# Mutating a minibinder against hypoxanthine phosphoribosyltransferase

Hypoxanthine phosphoribosyltransferase is a purine salvage enzyme that converts hypoxanthine into a nucleotide. The site considered here spans several of its loops and the adjoining strands and helices, mixing charged, polar and aromatic side chains.

Target sequence: MKERVEVMISADAISKRLEEMAEQIYEDFGGEQVELVCVLKGAVMTLTELSKRLKMPVTMSFMDVSSYGNGTESSGKIKILRDLDEDISGKNVLLIEDIIDSGRTLSHLRDLLLKREPKSFKICTLLDKPDRRVADVPVDYVGFTIPDAFVVGYGLDYAQRYRNLNYVGILHFDEA

Starting binder, a helical design of 64 residues: MSEELEEFLEDFQERDSRASLFRHLFGEEKIARLVSRLYEEYPDEEFEKEFDKEFERELERKYR

Predicted starting complex, target first:
Amino acid sequence: MKERVEVMISADAISKRLEEMAEQIYEDFGGEQVELVCVLKGAVMTLTELSKRLKMPVTMSFMDVSSYGNGTESSGKIKILRDLDEDISGKNVLLIEDIIDSGRTLSHLRDLLLKREPKSFKICTLLDKPDRRVADVPVDYVGFTIPDAFVVGYGLDYAQRYRNLNYVGILHFDEA
Amino acid sequence: MSEELEEFLEDFQERDSRASLFRHLFGEEKIARLVSRLYEEYPDEEFEKEFDKEFERELERKYR
């Protein structure tokens, strides 16, 4: 069995799109300070590259969540493995994810974070895979809408591999 | 399938890259059956290890 990656979204296309989104985010928050909340691990590259293009003051927080395991979570089916270090109450919050497909986990996370009473709350994903959508989650900024393909790169992995690709690619399997 | 297991399955598929790939390669029904069996048979700390073993077996079978 051989793995092969086909480029779907180039590094240049991602760079241009991140710049466009950063301009829109700046306008929407009125140039006010924004707390960027990154969901580990997949969103790390999108967070860092987007933050370099944001013109307002930004701060960064990281969290790690799971649908199973020993964690606890008051709003339902999410278990917090690592919670934010800082209180987000009264802050402008932008949640950064790498991809939304079903929207179920993102919907639960949104509900959890809104209970912490931020001043404002918006969601940015690099990728949107709407063919699998089951939960109605308002995503305010979408980098690219993609078909139901298995993608890697720009933080997205297969078995922890490919995260460091500077593009988004389709992972294929060929016979050896 | 219970509502709890169904939600677990969907969350697992969204959050685990091997689960997501398994679904993509082998379909919704097959991953649902595998996850349902492992969820009942194994404690939480063994679930992922057993899923990985079964995934490797399925990959070897398909791409022999």

All structures and binding effects described here were predicted by computer, not measured in a laboratory. Each candidate was made from the incumbent, the best design up to that point, and compared with it.

## E14R + L21F

Binding-wise, the E14R + L21F variant was predicted to be essentially unchanged. The binder's Glu14 had hydrogen-bonded to target Ser102 and Thr105, though near the like-charged Asp101. Arginine gave up those bonds for one to the target's Val65 backbone. In binder helix 2, Phe21 kept leucine's contacts with target Phe150, Tyr158 and Phe173 and added Leu171. Gains and losses may have cancelled, and the starting design remained the incumbent.

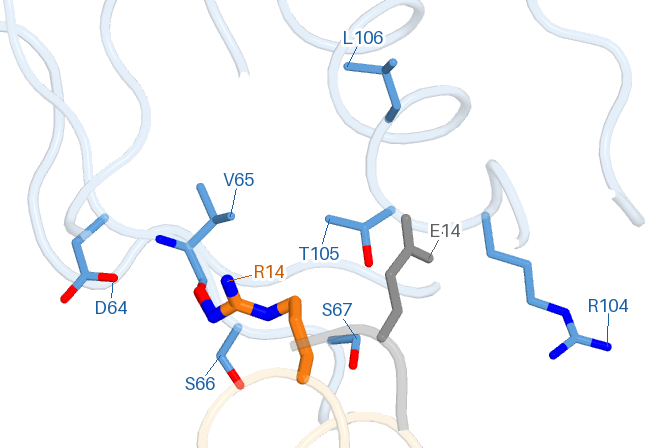
E14R near target Val65 and Thr105, with the old side chain gray, the new one orange and target residues blue. Only one of the repeated predictions is pictured each time, with dashes for its possible hydrogen bonds; the description keeps to bonds found in a majority of the models.

## R15Y

My read of the prediction for R15Y was probably no real difference in affinity. Arg15, in binder helix 1, had hydrogen-bonded to the target's Val65 backbone. Tyrosine lost that bond but still lay against target Val65, Ser66 and Thr105, and also reached Ser67. The ring's surface may have compensated. The mutation was not kept.

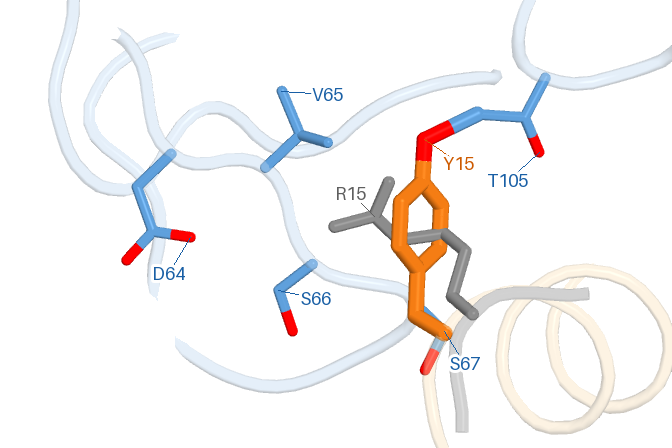
R15Y beside target Val65, Ser66, Ser67 and Thr105.

## R18N + L25F

Following R18N + L25F, the complex showed severely impaired binding in the model. In binder helix 2, Arg18 had rested against target Tyr158 and Ala159, and Leu25 against Phe173. The candidate could not be placed reliably on the target, so its contacts offered no explanation. Either the shorter asparagine or the bulkier phenylalanine could have been responsible, and both were discarded.

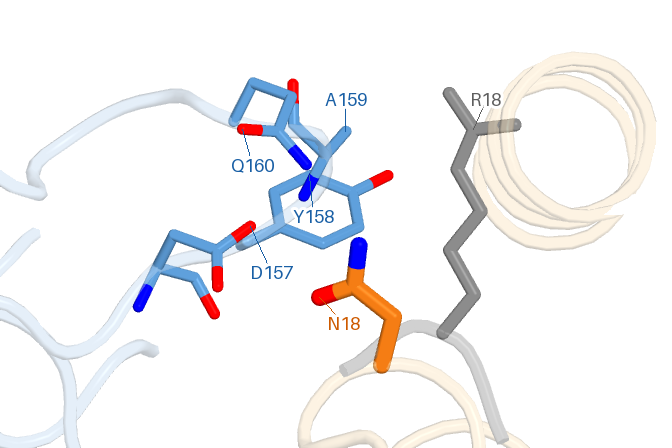
R18N with target Asp157, Tyr158, Ala159 and Gln160.

## R15K

With R15K introduced, the predicted affinity held steady. The binder's lysine preserved the positive charge and the hydrogen bond to the target's Val65 backbone, but lost arginine's close fit against Val65, Ser66 and Thr105. That fit apparently contributed little, and the incumbent stood.

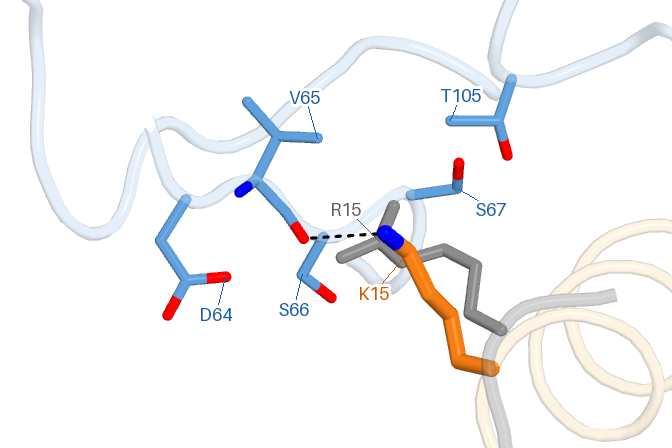
R15K beside target Val65, Ser66 and Thr105.

## D11Y

Binding-wise, the D11Y variant was predicted to be improved. Asp11, in binder helix 1, had touched target Ser67 and hydrogen-bonded to Thr105. Tyrosine spread across target Ser67, Lys77, Ile78, Thr105 and His108, hydrogen-bonding to the histidine, while binder Arg15 gained a salt bridge to target Glu97. Covering this partly nonpolar patch probably suited the site better than placing a small charged group there. The candidate became the incumbent.

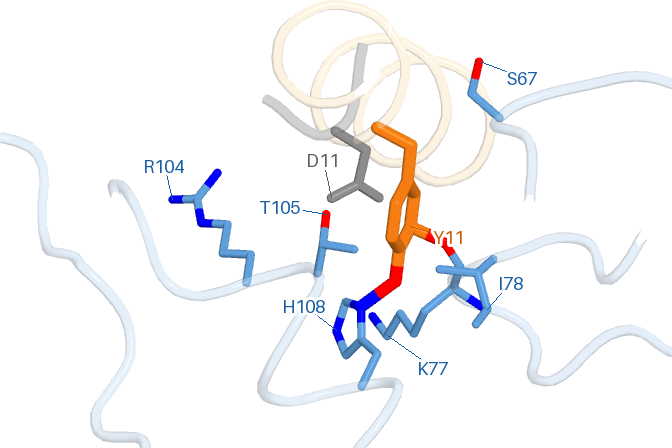
D11Y among target Ser67, Lys77, Ile78, Thr105 and His108.

## Y11I

My read of the prediction for Y11I was probably a gain in affinity. The binder's isoleucine kept contact with target Ser67 and Ile78 and added Arg104, giving up Lys77, Thr105 and His108. Binder Glu7 now hydrogen-bonded to target His108, and binder Glu14 to the target's Ser102 backbone.

Tyrosine's ring and hydroxyl were therefore dispensable. A compact hydrophobic side chain may have covered Ile78 while leaving its neighbours room to make polar contacts. Ile11 was carried forward.

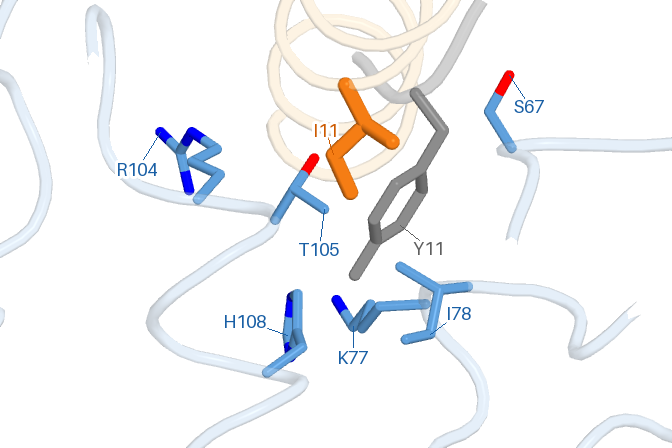
Y11I among target Ser67, Ile78, Arg104 and His108.

## E10D + L21M

Following E10D + L21M, the modelled complex showed improved binding. In binder helix 1, the shorter Asp10 kept the salt bridge to target Arg104 and also touched Ser102. In helix 2, Met21 retained target Phe150, Tyr158 and Phe173 and reached Leu171, as a flexible hydrophobic chain readily can. Binder Arg15 also gained a salt bridge to target Asp64.

Neither mutation was tried alone, so the credit could not be divided. Both joined Ile11 in the new incumbent.

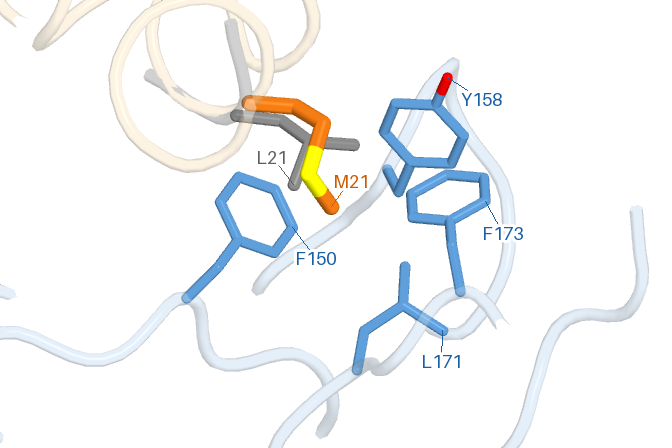
L21M among target Phe150, Tyr158, Leu171 and Phe173.

## H24K + L59I

With H24K + L59I introduced, the predicted affinity fell. His24, in binder helix 2, had lain against target Ala149 and Phe150, hydrogen-bonding to Asp148 and the Phe150 backbone. Lysine managed only a bond to the Asp148 backbone. In binder helix 4, Ile59 touched target Met1 just as leucine had. Losing the histidine ring seemed the likelier cause, though this was not isolated. The pair was dropped.

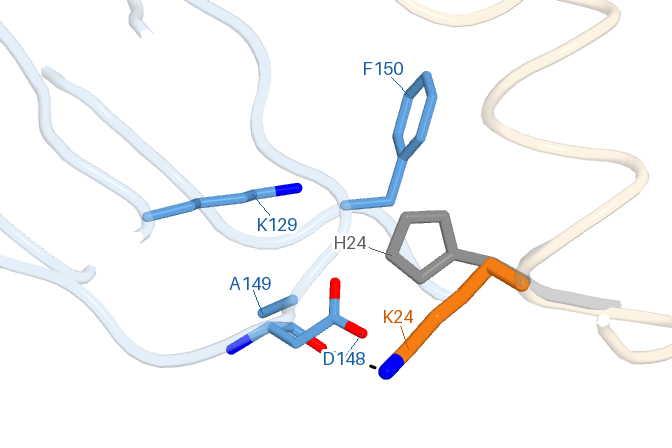
H24K near target Asp148, Ala149 and Phe150.

## F8Y

Binding-wise, the F8Y variant was predicted to be about the same. Phe8, in binder helix 1, had rested along the target's Ser67, Tyr68 and Gly69. Tyrosine kept Ser67 and Tyr68 but lost Gly69, and its hydroxyl found no hydrogen-bond partner on the target. Either ring seemed adequate, and Phe8 stayed.

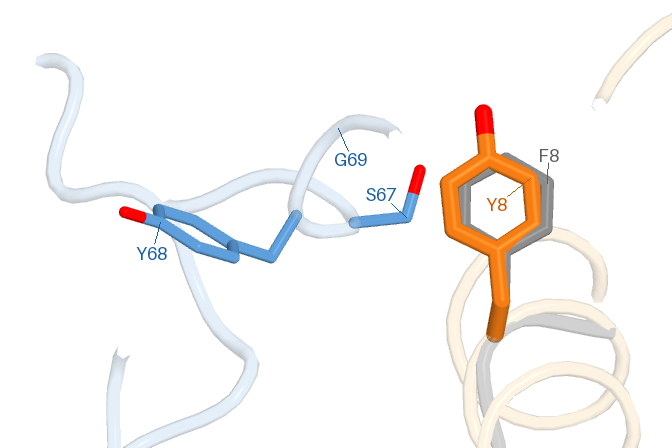
F8Y beside target Ser67, Tyr68 and Gly69.

## F8Y + L59F

My read of the prediction for F8Y + L59F was probably no real difference. Binder Tyr8 again lost target Gly69, while binder Phe59 kept target Met1 and extended to Phe173. Since F8Y alone had been neutral, the added aromatic contact appeared to be worth little. Neither mutation was retained.

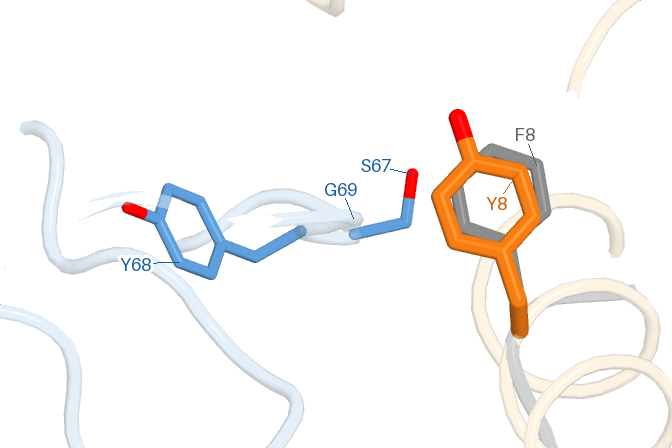
F8Y with target Ser67, Tyr68 and Gly69.

## S17W + M21L

Following S17W + M21L, the complex showed impaired binding in the model. Ser17, in binder helix 2, had hydrogen-bonded to target Asp157 and the Ala159 backbone. Tryptophan traded those bonds for contact with target Phe150, Tyr158 and Ala159. Binder Leu21 no longer reached target Leu171, and binder Arg15 lost its links to target Asp64 and the Val65 backbone.

The extra aromatic surface may have been a poor substitute for serine's hydrogen bonds, but the return to leucine could also have cost something. The incumbent stood.

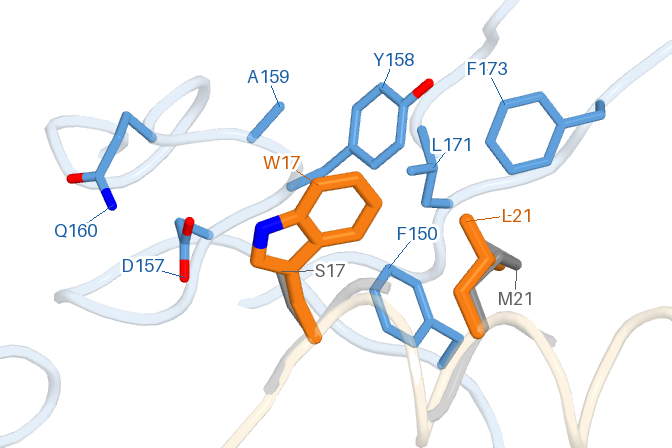
S17W + M21L among target Phe150, Asp157, Tyr158, Ala159, Leu171 and Phe173.

## R15S

With R15S introduced, the computed affinity held steady. By this stage, binder Arg15 formed salt bridges with target Asp64 and Glu97 and hydrogen bonds to the Leu40 and Val65 backbone. Serine replaced that whole network with a hydrogen bond to target Ser67.

The contacts did not explain such tolerance, although the cost of stripping water from charged groups can offset what salt bridges earn. As with tyrosine and lysine, there was no advantage, and Arg15 remained.

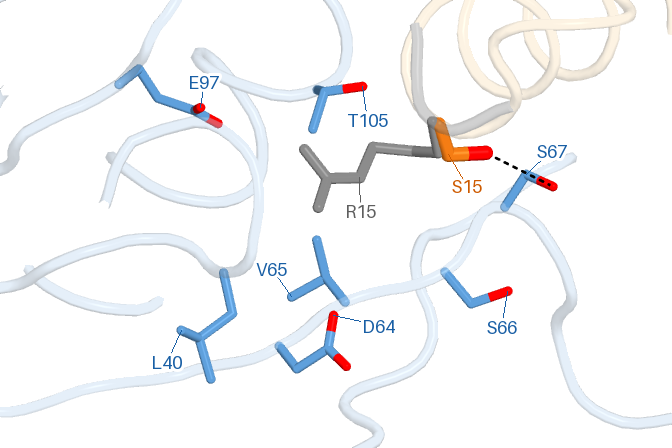
R15S near target Leu40, Asp64, Val65, Ser67 and Glu97.

## S17D + M21F

Binding-wise, the S17D + M21F variant was predicted to be impaired. Binder Asp17 kept the bond to the target's Ala159 backbone and touched Tyr158, but replaced the hydrogen bond to Asp157 with a close pairing of negative charges. Binder Phe21 contacted the same target residues as methionine. Repulsion at position 17 was the more plausible cause, though the two changes were not separated. Both were rejected.

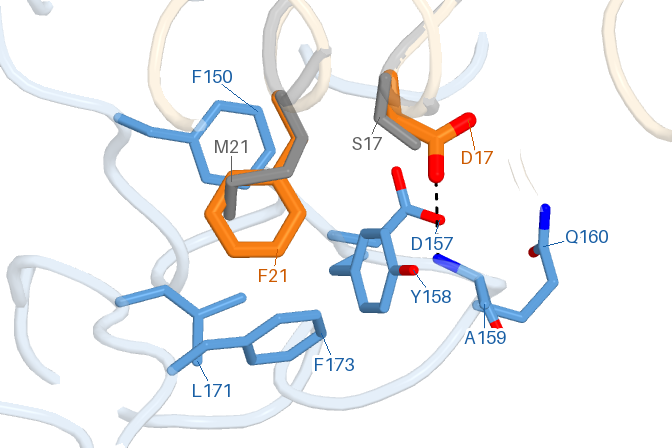
S17D + M21F among target Phe150, Asp157, Tyr158, Leu171 and Phe173.

## D10E + I11D

My read of the prediction for D10E + I11D, which restored both starting residues, was probably a loss in affinity. Binder Glu10 left target Ser102 and moved its salt bridge from Arg104 to Arg132. Binder Asp11 hydrogen-bonded to target Ser67 but lost Ile78 and Arg104, and binder Glu7 lost its bond to target His108. This fitted the earlier preference for nonpolar surface at position 11, although Glu10 may have contributed. The incumbent kept Asp10 and Ile11.

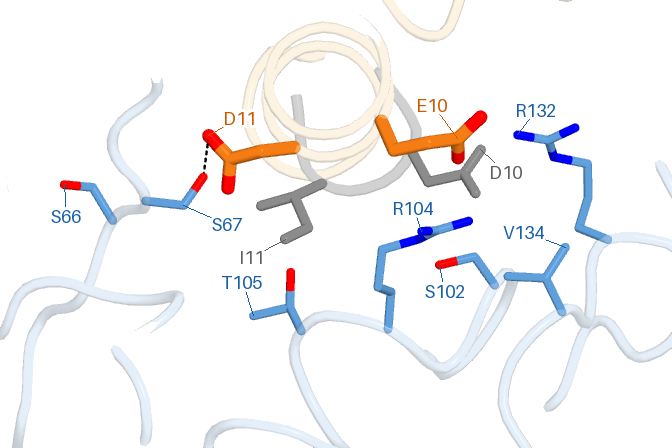
D10E + I11D near target Ser67, Ser102, Arg104 and Arg132.

## D44S

Following D44S, the modelled complex showed essentially unchanged binding. Asp44, in binder helix 4, had only grazed the target loop from Tyr68 to Asn70. Serine settled against target Gly69, but a small contact at the rim apparently mattered little. The mutation was not adopted.

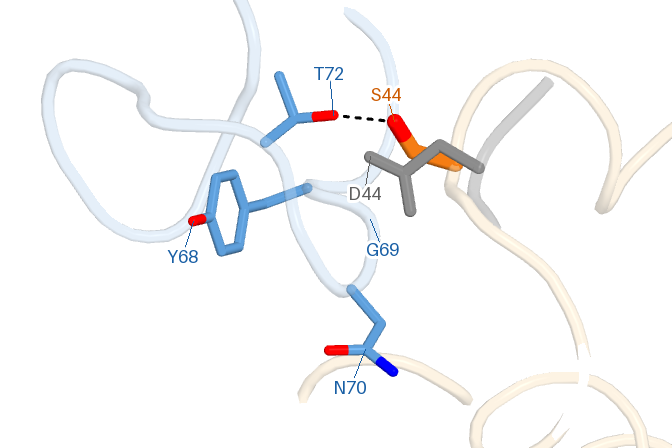
D44S beside target Tyr68, Gly69 and Asn70.

## Y39W

With Y39W introduced, the predicted affinity stayed about level. Tyr39, in binder helix 3, had lain against target Gly69 and Asn70 and hydrogen-bonded to their backbone. Tryptophan lost those contacts and merely brushed target Tyr68, suggesting that this part of the loop supplied little grip. Tyr39 stayed.

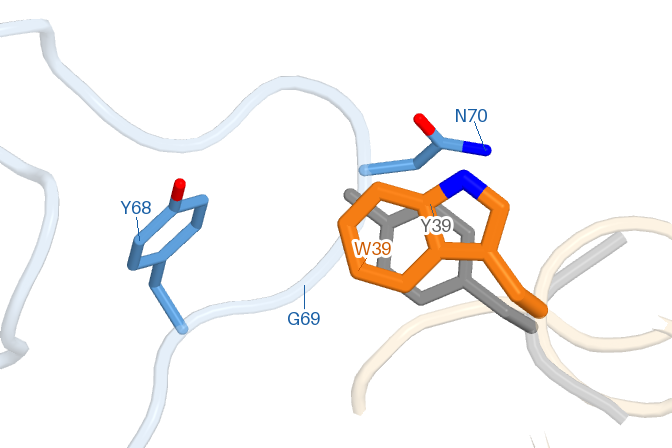
Y39W beside target Tyr68, Gly69 and Asn70.

## S20W + Y63F

Binding-wise, the S20W + Y63F variant was predicted to be impaired. In binder helix 2, Ser20 had touched target Phe150, and tryptophan added Ile99 and Lys129. In helix 4, Phe63 kept target Met1 but lost tyrosine's contact with Phe173. Crowding by the large indole or that lost contact could have explained the drop, and neither mutation was kept.

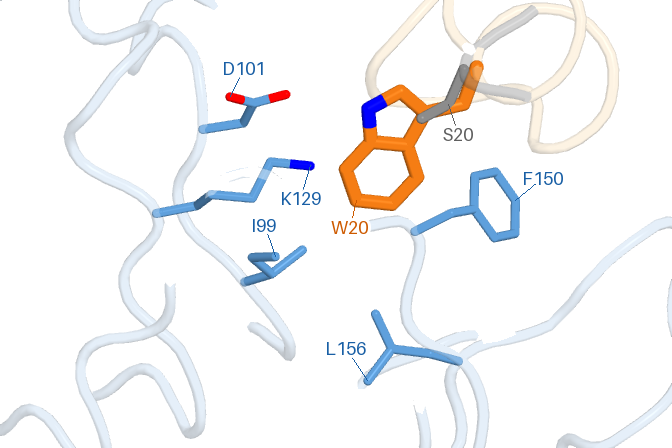
S20W near target Ile99, Lys129 and Phe150.

## The resulting design

The best design overall carried E10D + D11I + L21M. It was predicted to bind far better than the starting design, with a confidently modelled interface.

Final sequence: MSEELEEFLDIFQERDSRASMFRHLFGEEKIARLVSRLYEEYPDEEFEKEFDKEFERELERKYR

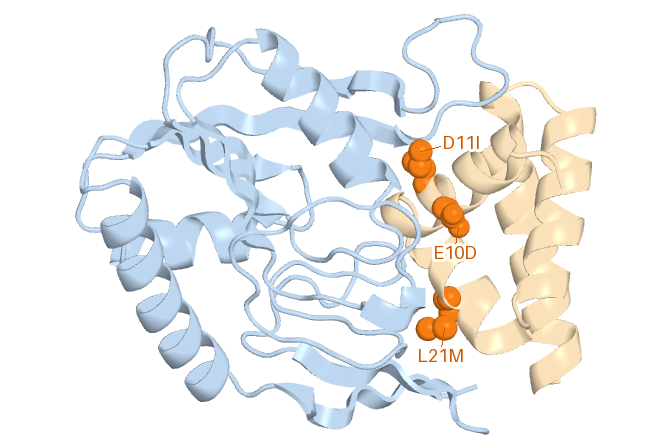
The final complex, with the target pale blue, the binder pale orange and the side chains that differ from the start as orange spheres.

## What this target wants from a binder

The predictions favored an interface carried mainly by binder helices 1 and 2. The clearest preference was at position 11, facing target Ser67, Ile78 and Arg104, where compact, hydrophobic isoleucine beat tyrosine, which beat aspartate. Around it, the favored design had acidic side chains: Asp10 paired with target Arg104, and Glu7 and Glu14 hydrogen-bonded to target His108 and the Ser102 loop, respectively.

In helix 2, the predictions favored a hydrophobic residue at position 21 against target Phe150, Tyr158, Leu171 and Phe173, with methionine succeeding alongside Asp10. They also supported keeping a small hydrogen-bond donor at 17 for target Asp157, a small residue at 20 and histidine at 24, although this evidence came from paired mutations.

The changes to avoid, by these predictions, were a negative charge at 11 or 17, tryptophan at 17 or 20, and above all R18N + L25F. Binder positions 8, 15, 39 and 44 tolerated the substitutions tried without rewarding them, so even a rich contact network like that of Arg15 did not necessarily mean stronger predicted binding.